Interviewer: The target is a putative two-component sensor histidine kinase from Rhodocyclales: MRILVIDDDVDGADALAALLTQSGHDVEVAYEGSQALGLSFAAEAAIVDLTMPAMDGFEVARRLRQAYGASLRLIAFSGHDDDVTKRRVKVDFDGYLRKPASLADIYKALQR

The starting antibody Fv, numbered sequentially along each chain, is: VH: EVQLQQSGTVLARPGASVKMSCEASGYNLTGSSIHWVKQRPGQGLEWIGAIRLSSGSTSYIQKFKGKAKLTAVTSTTSVYMELSSLTNEDSAVYYCTLNRNRHGNSYWGQGTLVTVSA VL: EIVLTQSPVTLSVTPGDSVSLSCRASRDVVKNVHWFQQTSHESPRLLIKYASESVSGIPSRFSGSGSGTDFTLSINSVETEDFGMYFCQQFYLMIATFGGGTKLEIK

Predicted structure:
């Protein structure tokens, strides 16, 4: 699967990308919203950190959705799990992962 | 540390095809894409398309769909661009470039001159 | 496809002048505009990435600003090696395009 990982935590993003690459996925990483929007990479799924400087994950997700439509699976990746955050995620994303996440949790979120 | 070496000058006739190469060398090229840029004499830069080294996945600007074909050899860091149905308007220098998005700089090959004449 | 319009087409200045070059996008590209310099016979080089981010090895007299559709490259105190062509590039969602360029020339 072609997967885009978007997270301003460089070490965390690179670690997740390495794990997914070892599992046989084609993975690209962006550390901020502008980088995520400036790639020649036809992603099938994106794992998006919600709290990033300059452009937050909700804005990134809306712009990716506008470009890719329903063909892109958008998964929010957040340390927050309060009800307000979860309600907002349902508007812009297809799935939700709480930090930290196991590989099993990630695979489950990537399905469907 | 990254170097892009391009193939040499091509002289071609109208209606022919040409295939040129770009070889990337350096460390940690995983996830990189090679972009191709056209520049006619005395004119500006035109982006042609890009190819992802890991997958061979391509994108092209509409003008070059059907004109340019990008391919990669998955066991190496070599990329090829084929231009078909050549006309005088295809006479240009063609650059390959590599951007290391995560680490911030861009690398350009030396260019390949293509001259199309009867 | 996103069209970039650069202005002016030609800018004639004396070394030591400060200048601004404009790049306008046909639609919102956020900060996904990059600036390149091309002197005479050489490959282009990257000056500014993502509208305003500095590039290692580029003199600090080059700076960039803007977001959305309007972008500016500024050169504080032009030096003789700065004369040449300047291109903006957008790279927003898979497809890149270049502006037509601005020629910076000695007055």
């Amino acid at each position: 699967m072609r997967i885009l990982v978007i997270d301003d935590d460089v070490d965390g993003a690179d670690a997740l990308a390495a794990l997914l690459t070892q599992s046989g996925h084609d993975v690209e990483v962006a550390y901020e919203g502008s980088q995520a929007l400036g790639l020649s990479f036809a992603a099938e799924a994106a794992i998006v950190d919600l709290t990033m400087p300059a452009m937050d994950g909700f804005e990134v997700a809306r712009r990716l959705r506008q470009a890719y439509g329903a063909s892109l699976r958008l998964i929010a990746f957040s340390g927050h799990d309060d009800d307000v955050t979860k309600r907002r995620v349902k508007v812009d994303f297809d799935g939700y992962l709480r930090k930290p996440a196991s590989l099993a949790d990630i695979y489950k979120a990537l399905q469907r | 540390e990254v170097q892009l070496q391009q193939s040499g000058t091509v002289l071609a006739r109208p209606g022919a095809s040409v295939k040129m190469s770009c070889e990337a060398s350096g460390y940690n090229l995983t996830g990189s894409s090679i972009h191709w840029v056209k520049q006619r004499p005395g004119q500006g830069l035109e982006w042609i398309g890009a190819i992802r080294l890991s997958s061979g996945s391509t994108s092209y600007i509409q003008k070059f769909k059907g004109k340019a074909k990008l391919t990669a050899v998955t066991s190496t860091t070599s990329v090829y661009m084929e231009l078909s149905s050549l006309t005088n308007e295809d006479s240009a220098v063609y650059y390959c470039t590599l951007n290391r998005n995560r680490h911030g700089n861009s690398y350009w090959g030396q260019g390949t001159l293509v001259t199309v004449s009867a | 496809e996103i069209v970039l319009t650069q202005s002016p087409v030609t800018l004639s200045v004396t070394p030591g002048d400060s200048v601004s070059l404009s790049c306008r996008a046909s639609r919102d590209v956020v900060k996904n505009v990059h600036w390149f310099q091309q002197t005479s016979h050489e490959s282009p080089r990257l000056l500014i990435k993502y509208a305003s981010e500095s590039v290692s090895g580029i003199p600090s007299r080059f700076s960039g600003s803007g977001s959305g559709t309007d972008f500016t490259l500024s050169i504080n105190s032009v030096e003789t090696e700065d004369f040449g062509m300047y291109f903006c590039q957008q790279f927003y969602l898979m497809i890149a395009t270049f502006g037509g360029g601005t020629k910076l020339e000695i007055k």

Designer: All structures and effects on binding here are computed, not measured.

Interviewer: Gain, loss or no change from heavy R102Q with light D28E?

Designer: No real change is predicted, so the starting design remains the current lead. Heavy R102, in CDR-H3, forms a salt bridge with target E28 and rests against V29 and Y31; glutamine only grazes Y31. In CDR-L1, glutamate keeps the aspartate's salt bridge to target R63. The arginine's contacts seem dispensable here, unless the other change compensates.

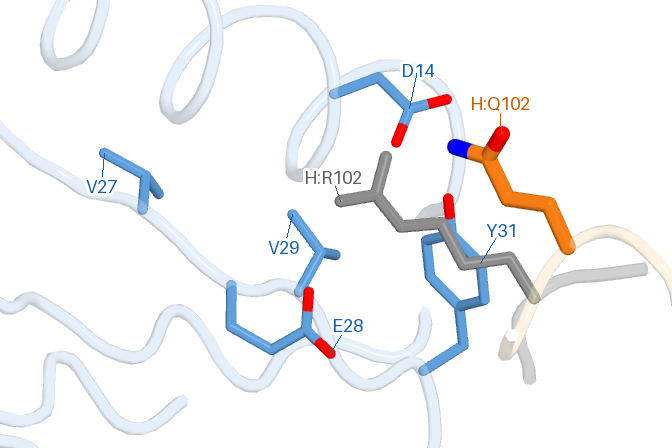
Heavy R102Q near target E28, V29 and Y31, with the old side chain gray, the new one orange and target residues blue. Dashes in these pictures mark polar contacts in a single prediction; the text goes by what most predictions agree on, which may be fewer bonds.

Interviewer: Tighter or looser binding after light V30G and N32T?

Designer: Much looser, by prediction. In CDR-L1, V30 lies against target M55 and R63, while N32 hydrogen-bonds to the backbone of S34 and L37. The variant has no reliable pose. Glycine removes a nonpolar surface and threonine may not reach that backbone; either could be responsible.

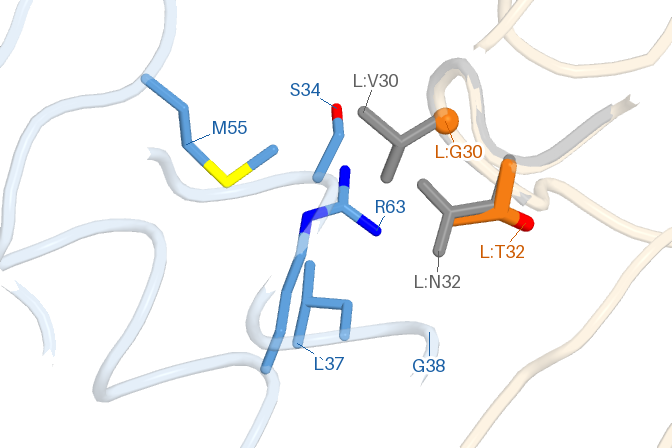
Light V30G and N32T near target S34, L37, M55 and R63.

Interviewer: What do light D28S and Y92A do to the strength of the complex?

Designer: They are predicted to weaken it greatly. D28 pairs with target R63, and Y92, in CDR-L3, hydrogen-bonds to that same arginine while covering L37. No dependable pose emerges, perhaps because removing both charge and ring leaves R63 without its partners.

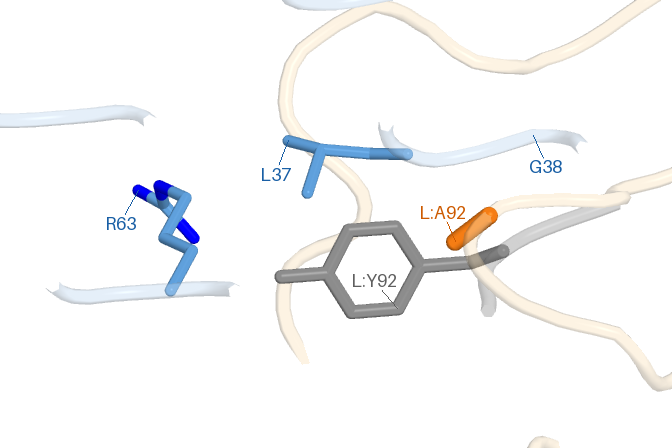
Light Y92A near target L37, G38 and R63.

Interviewer: Is the variant with light Y50R and Y92R a better binder than the current lead?

Designer: No, it is predicted to be far poorer, with an uncertain placement. Y50, in CDR-L2, normally lies on target S34 and Q35. Both aromatic rings give way to flexible, charged side chains, and an arginine at 92 might repel target R63.

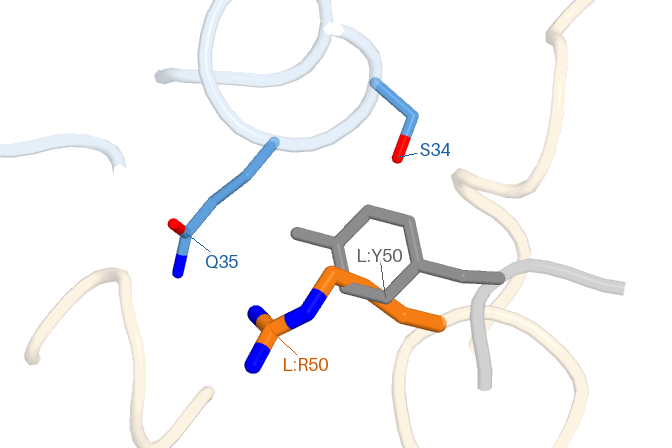
Light Y50R near target S34 and Q35.

Interviewer: Would heavy R52N make a stronger or weaker candidate?

Designer: Weaker, the prediction suggests. This CDR-H2 arginine forms salt bridges with target D26 and E28 and leans on F41. Short, neutral asparagine cannot make those bridges, and in this setting nothing evidently replaces them: the pose is unresolved.

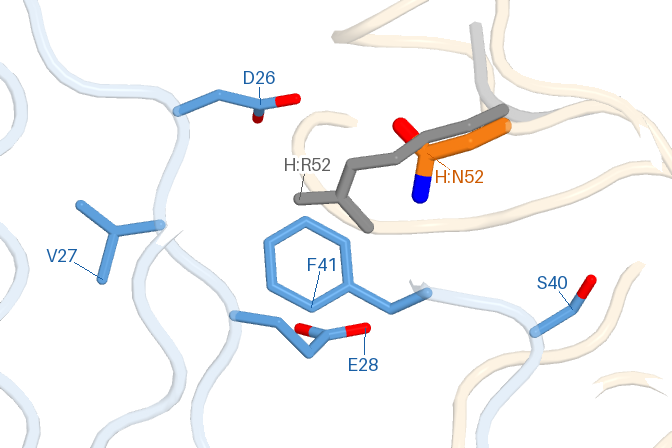
Heavy R52N near target D26, E28 and F41.

Interviewer: Would swapping in heavy R52K and light L93P improve our hit?

Designer: No, a large setback is predicted, without a trustworthy pose. Lysine keeps the charge, though not arginine's shape. Light L93, in CDR-L3, contacts target L37 and A67 and makes a backbone-to-backbone hydrogen bond with L37. Proline lacks a backbone NH and may distort the loop, but the two effects can't be separated.

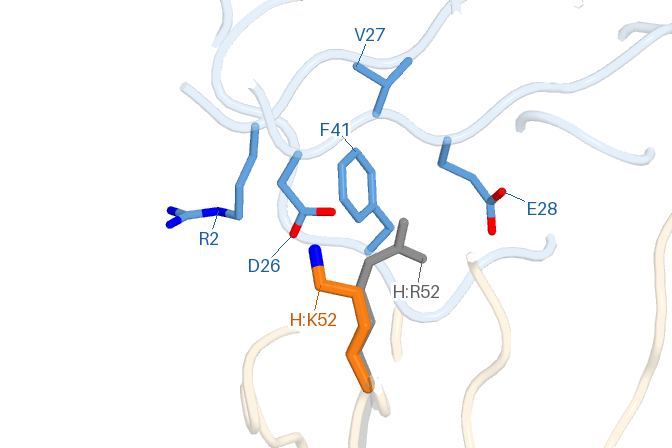
Heavy R52K near target D26, E28 and F41.

Interviewer: Gain or loss from light F91L with Y92D?

Designer: A large predicted loss. F91, in CDR-L3, spreads over target G38, L39 and S40, beside Y92 on L37. Aspartate could in principle pair with target R63, yet no convincing pose appears. Losing the neighbouring rings probably costs too much packing.

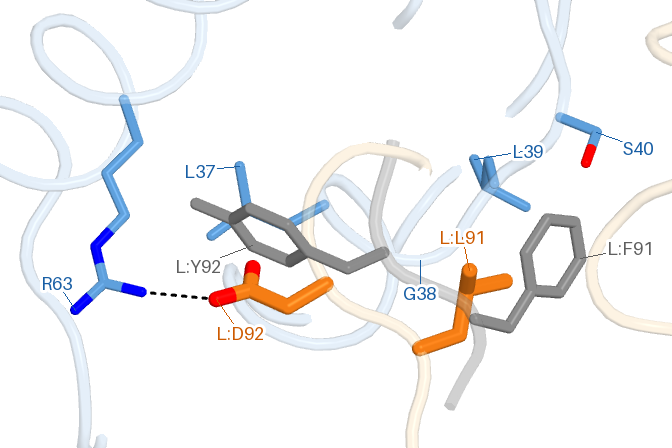
Light F91L and Y92D near target L37, G38, L39, S40 and R63.

Interviewer: Tighter or looser after light E53Q and M94W?

Designer: Far looser in the model, with no settled pose. E53, in CDR-L2, sits near the like charge of target E32, so neutralizing it looks harmless. M94, in CDR-L3, fits against target S40, F41 and A42, where rigid tryptophan may be too bulky. Neither change is assessed alone, though.

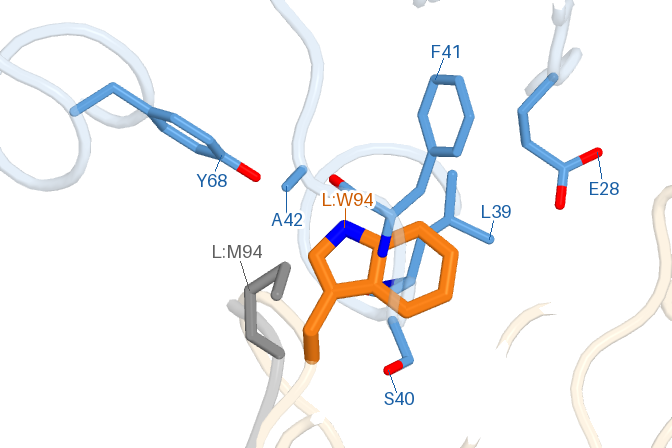
Light M94W near target S40, F41 and A42.

Interviewer: What does light K31N do to the complex?

Designer: It weakens it, by prediction. This CDR-L1 lysine only brushes target S34, whereas asparagine hydrogen-bonds to it, so the contacts don't explain the decline. Possibly the positive charge is useful near target E32.

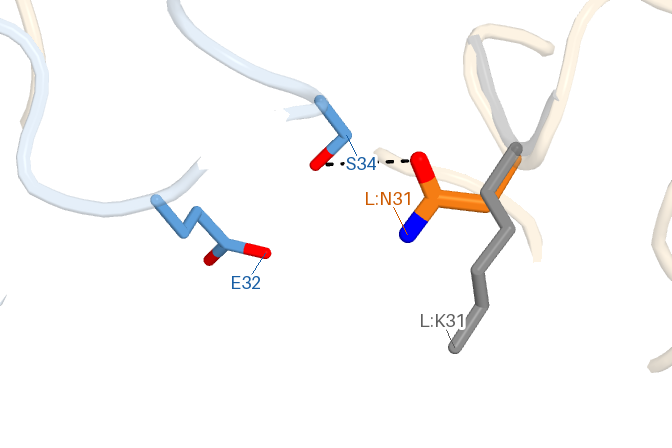
Light K31N near target E32 and S34.

Interviewer: Is light L93N a better binder?

Designer: No, it is expected to be much poorer, and its pose is unclear. Asparagine is near leucine in size and could still make the backbone bond, but it is polar. That suggests target L37 and A67 need a hydrophobic partner.

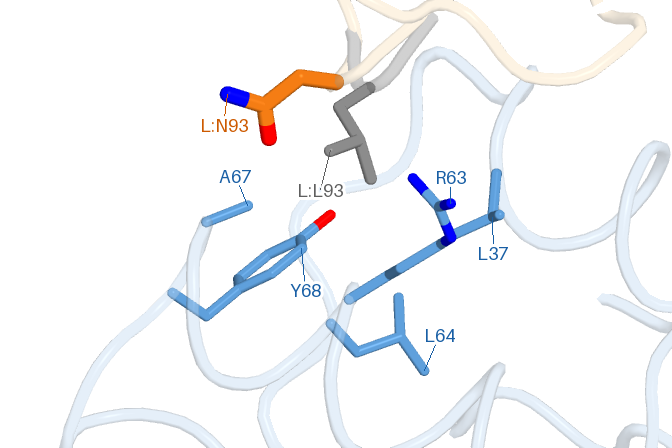
Light L93N near target L37, L64, A67 and Y68.

Interviewer: Stronger or weaker with heavy G31H and R52N together?

Designer: Stronger, as predicted, and this becomes the current lead. In CDR-H1, glycine grazes target E28, while histidine lightly touches D26 and F41. N52 trades the salt bridges for a hydrogen bond to the target's S40 backbone. Heavy H35 gains a hydrogen bond to S40 and heavy N101 settles against E28, though light M94 loses A42. Since R52N alone fares worse, histidine apparently enables this rearrangement. Whether it would help by itself is unknown.

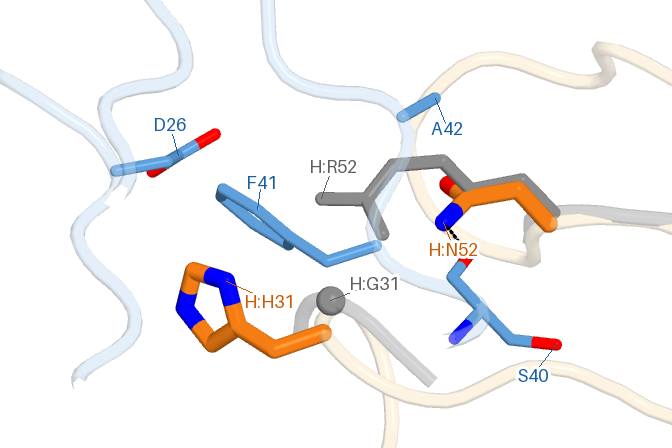
Heavy G31H and R52N near target D26, S40, F41 and A42.

Interviewer: Would adding heavy S57D and N101G improve that lead?

Designer: No, the prediction is a major setback, with no firm pose. S57, in CDR-H2, just reaches target A42. N101, in CDR-H3, contacts E28 and L39 and hydrogen-bonds to the backbone of S40 and F41. Losing that side chain is the likelier cause, though the new negative charge may contribute.

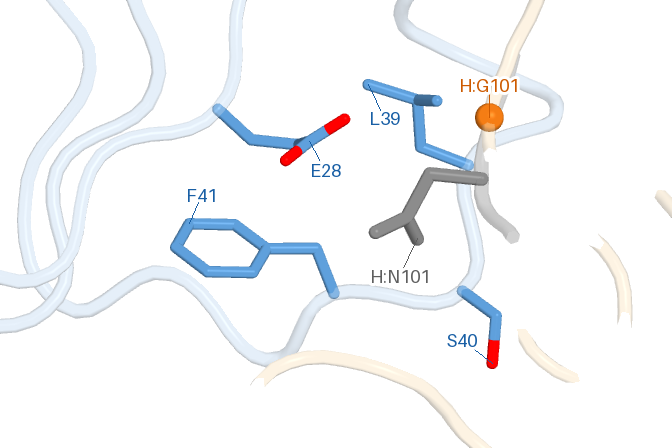
Heavy N101G near target E28, L39, S40 and F41.

Interviewer: Gain or loss from heavy R102K with light L93G?

Designer: A steep predicted loss, and the pose is doubtful. R102 now bridges to target E28, bonds to the V29 backbone and rests on Y31 and Q35. Lysine might preserve only part of that. Since glutamine is tolerated there in the earlier setting, I suspect L93G more, as it strips the side chain from against target L37 and A67.

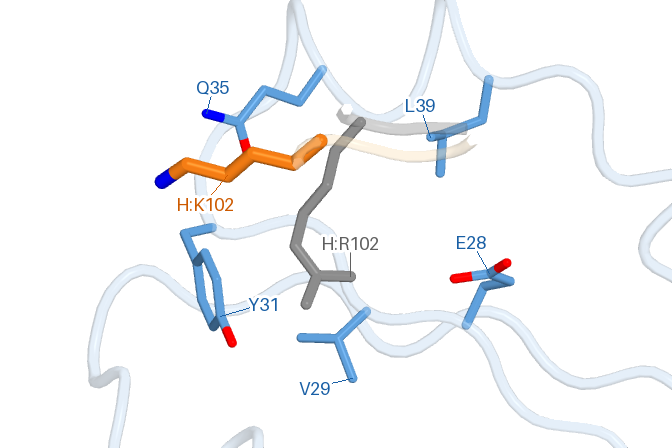
Heavy R102K near target E28, V29, Y31 and Q35.

Interviewer: Tighter or looser after heavy S55N with light L93G?

Designer: Much looser, computationally, again without a clear pose. S55, in CDR-H2, only skims target R2 and A42. The shared L93G is the natural suspect, consistent with the asparagine result at 93, although glycine is never tried alone.

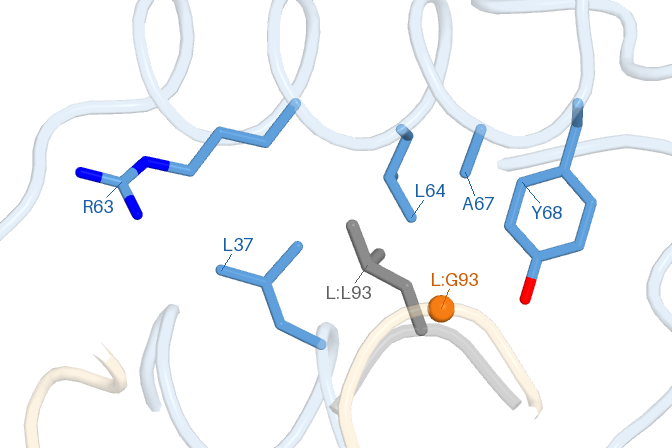
Light L93G near target L37, L64, A67 and Y68.

Interviewer: What do heavy S54K and light A96G do to the complex?

Designer: They strengthen it in the prediction, and both enter the current lead. In CDR-H2, serine scarcely reaches target R2 and D26; lysine lies along D26 and forms a salt bridge, restoring a positive partner lost with heavy R52. Light 96, in CDR-L3, makes no stable target contact either way. Packing on target S34 also shifts from light N32 and Y50 to light V30. The bridge plausibly explains the gain, but glycine could help indirectly.

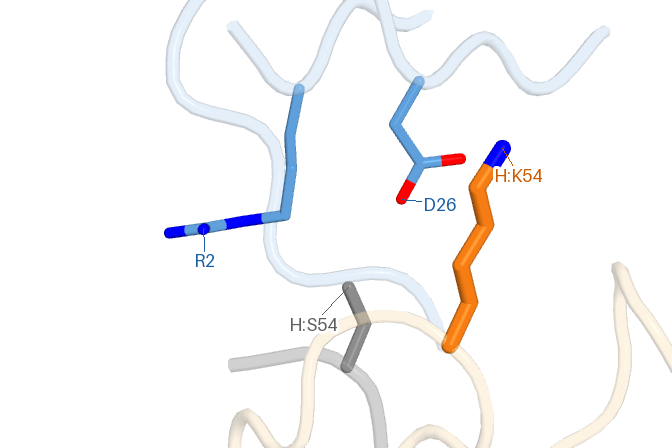
Heavy S54K near target R2 and D26.

Interviewer: Is heavy N99L a better binder than that lead?

Designer: No, far poorer by prediction. This CDR-H3 asparagine hardly touches target S40, and leucine makes no lasting contact. Heavy S33 gains a hydrogen bond to the S40 backbone, while heavy N101 loses one to target E28. N99 may support the loop's shape, as direct contacts explain little.

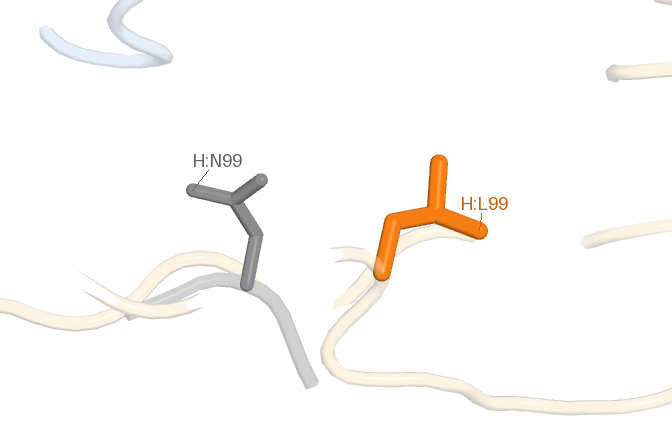
Heavy N99L, with no target residue close enough to draw.

Interviewer: Would heavy S57T be a stronger or weaker candidate?

Designer: Stronger, according to the model, so it becomes the current lead. Serine only brushes target A42, whereas threonine sits against both R2 and A42. Its extra methyl group probably fills a small gap while keeping the hydroxyl.

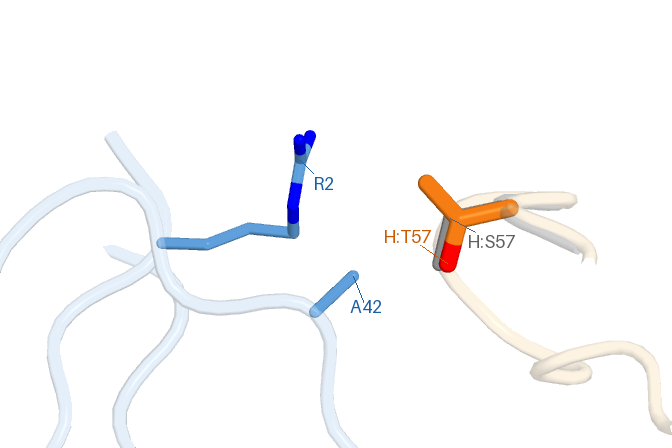
Heavy S57T near target R2 and A42.

Interviewer: Which design is best overall?

Designer: The one carrying heavy G31H, R52N, S54K and S57T with light A96G. It is predicted to bind far better than the start, with a confidently modelled interface: VH: EVQLQQSGTVLARPGASVKMSCEASGYNLTHSSIHWVKQRPGQGLEWIGAINLKSGTTSYIQKFKGKAKLTAVTSTTSVYMELSSLTNEDSAVYYCTLNRNRHGNSYWGQGTLVTVSA VL: EIVLTQSPVTLSVTPGDSVSLSCRASRDVVKNVHWFQQTSHESPRLLIKYASESVSGIPSRFSGSGSGTDFTLSINSVETEDFGMYFCQQFYLMIGTFGGGTKLEIK

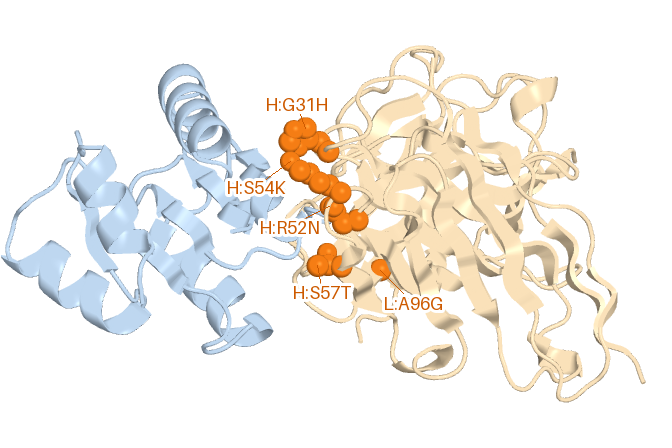
The final complex, target pale blue and binder pale orange, with side chains that differ from the start as orange spheres.

Interviewer: What does this target want from a binder?

Designer: The predictions favor hydrophobic cover from target L37 through A42 and at A67. The clearest case is leucine at light 93. Aromatics at light 91 and 92 and methionine at 94 also look worth keeping, as do light V30 and N32 at target S34, though that evidence comes from paired changes. Target R63 suits an acid at light 28 alongside Y92.

On the heavy side, they favor polar partners: H31 and N101 for target E28, S33 and H35 for S40, and lysine at 54 for D26. Threonine at 57 suits target R2 and A42, and asparagine at 52 is favored only alongside H31.

They argue against shrinking the light chain's packing residues, making light 93 polar, or replacing heavy N99 with leucine or light K31 with asparagine. A residue with little contact can still matter, and an extra hydrogen bond need not improve predicted binding.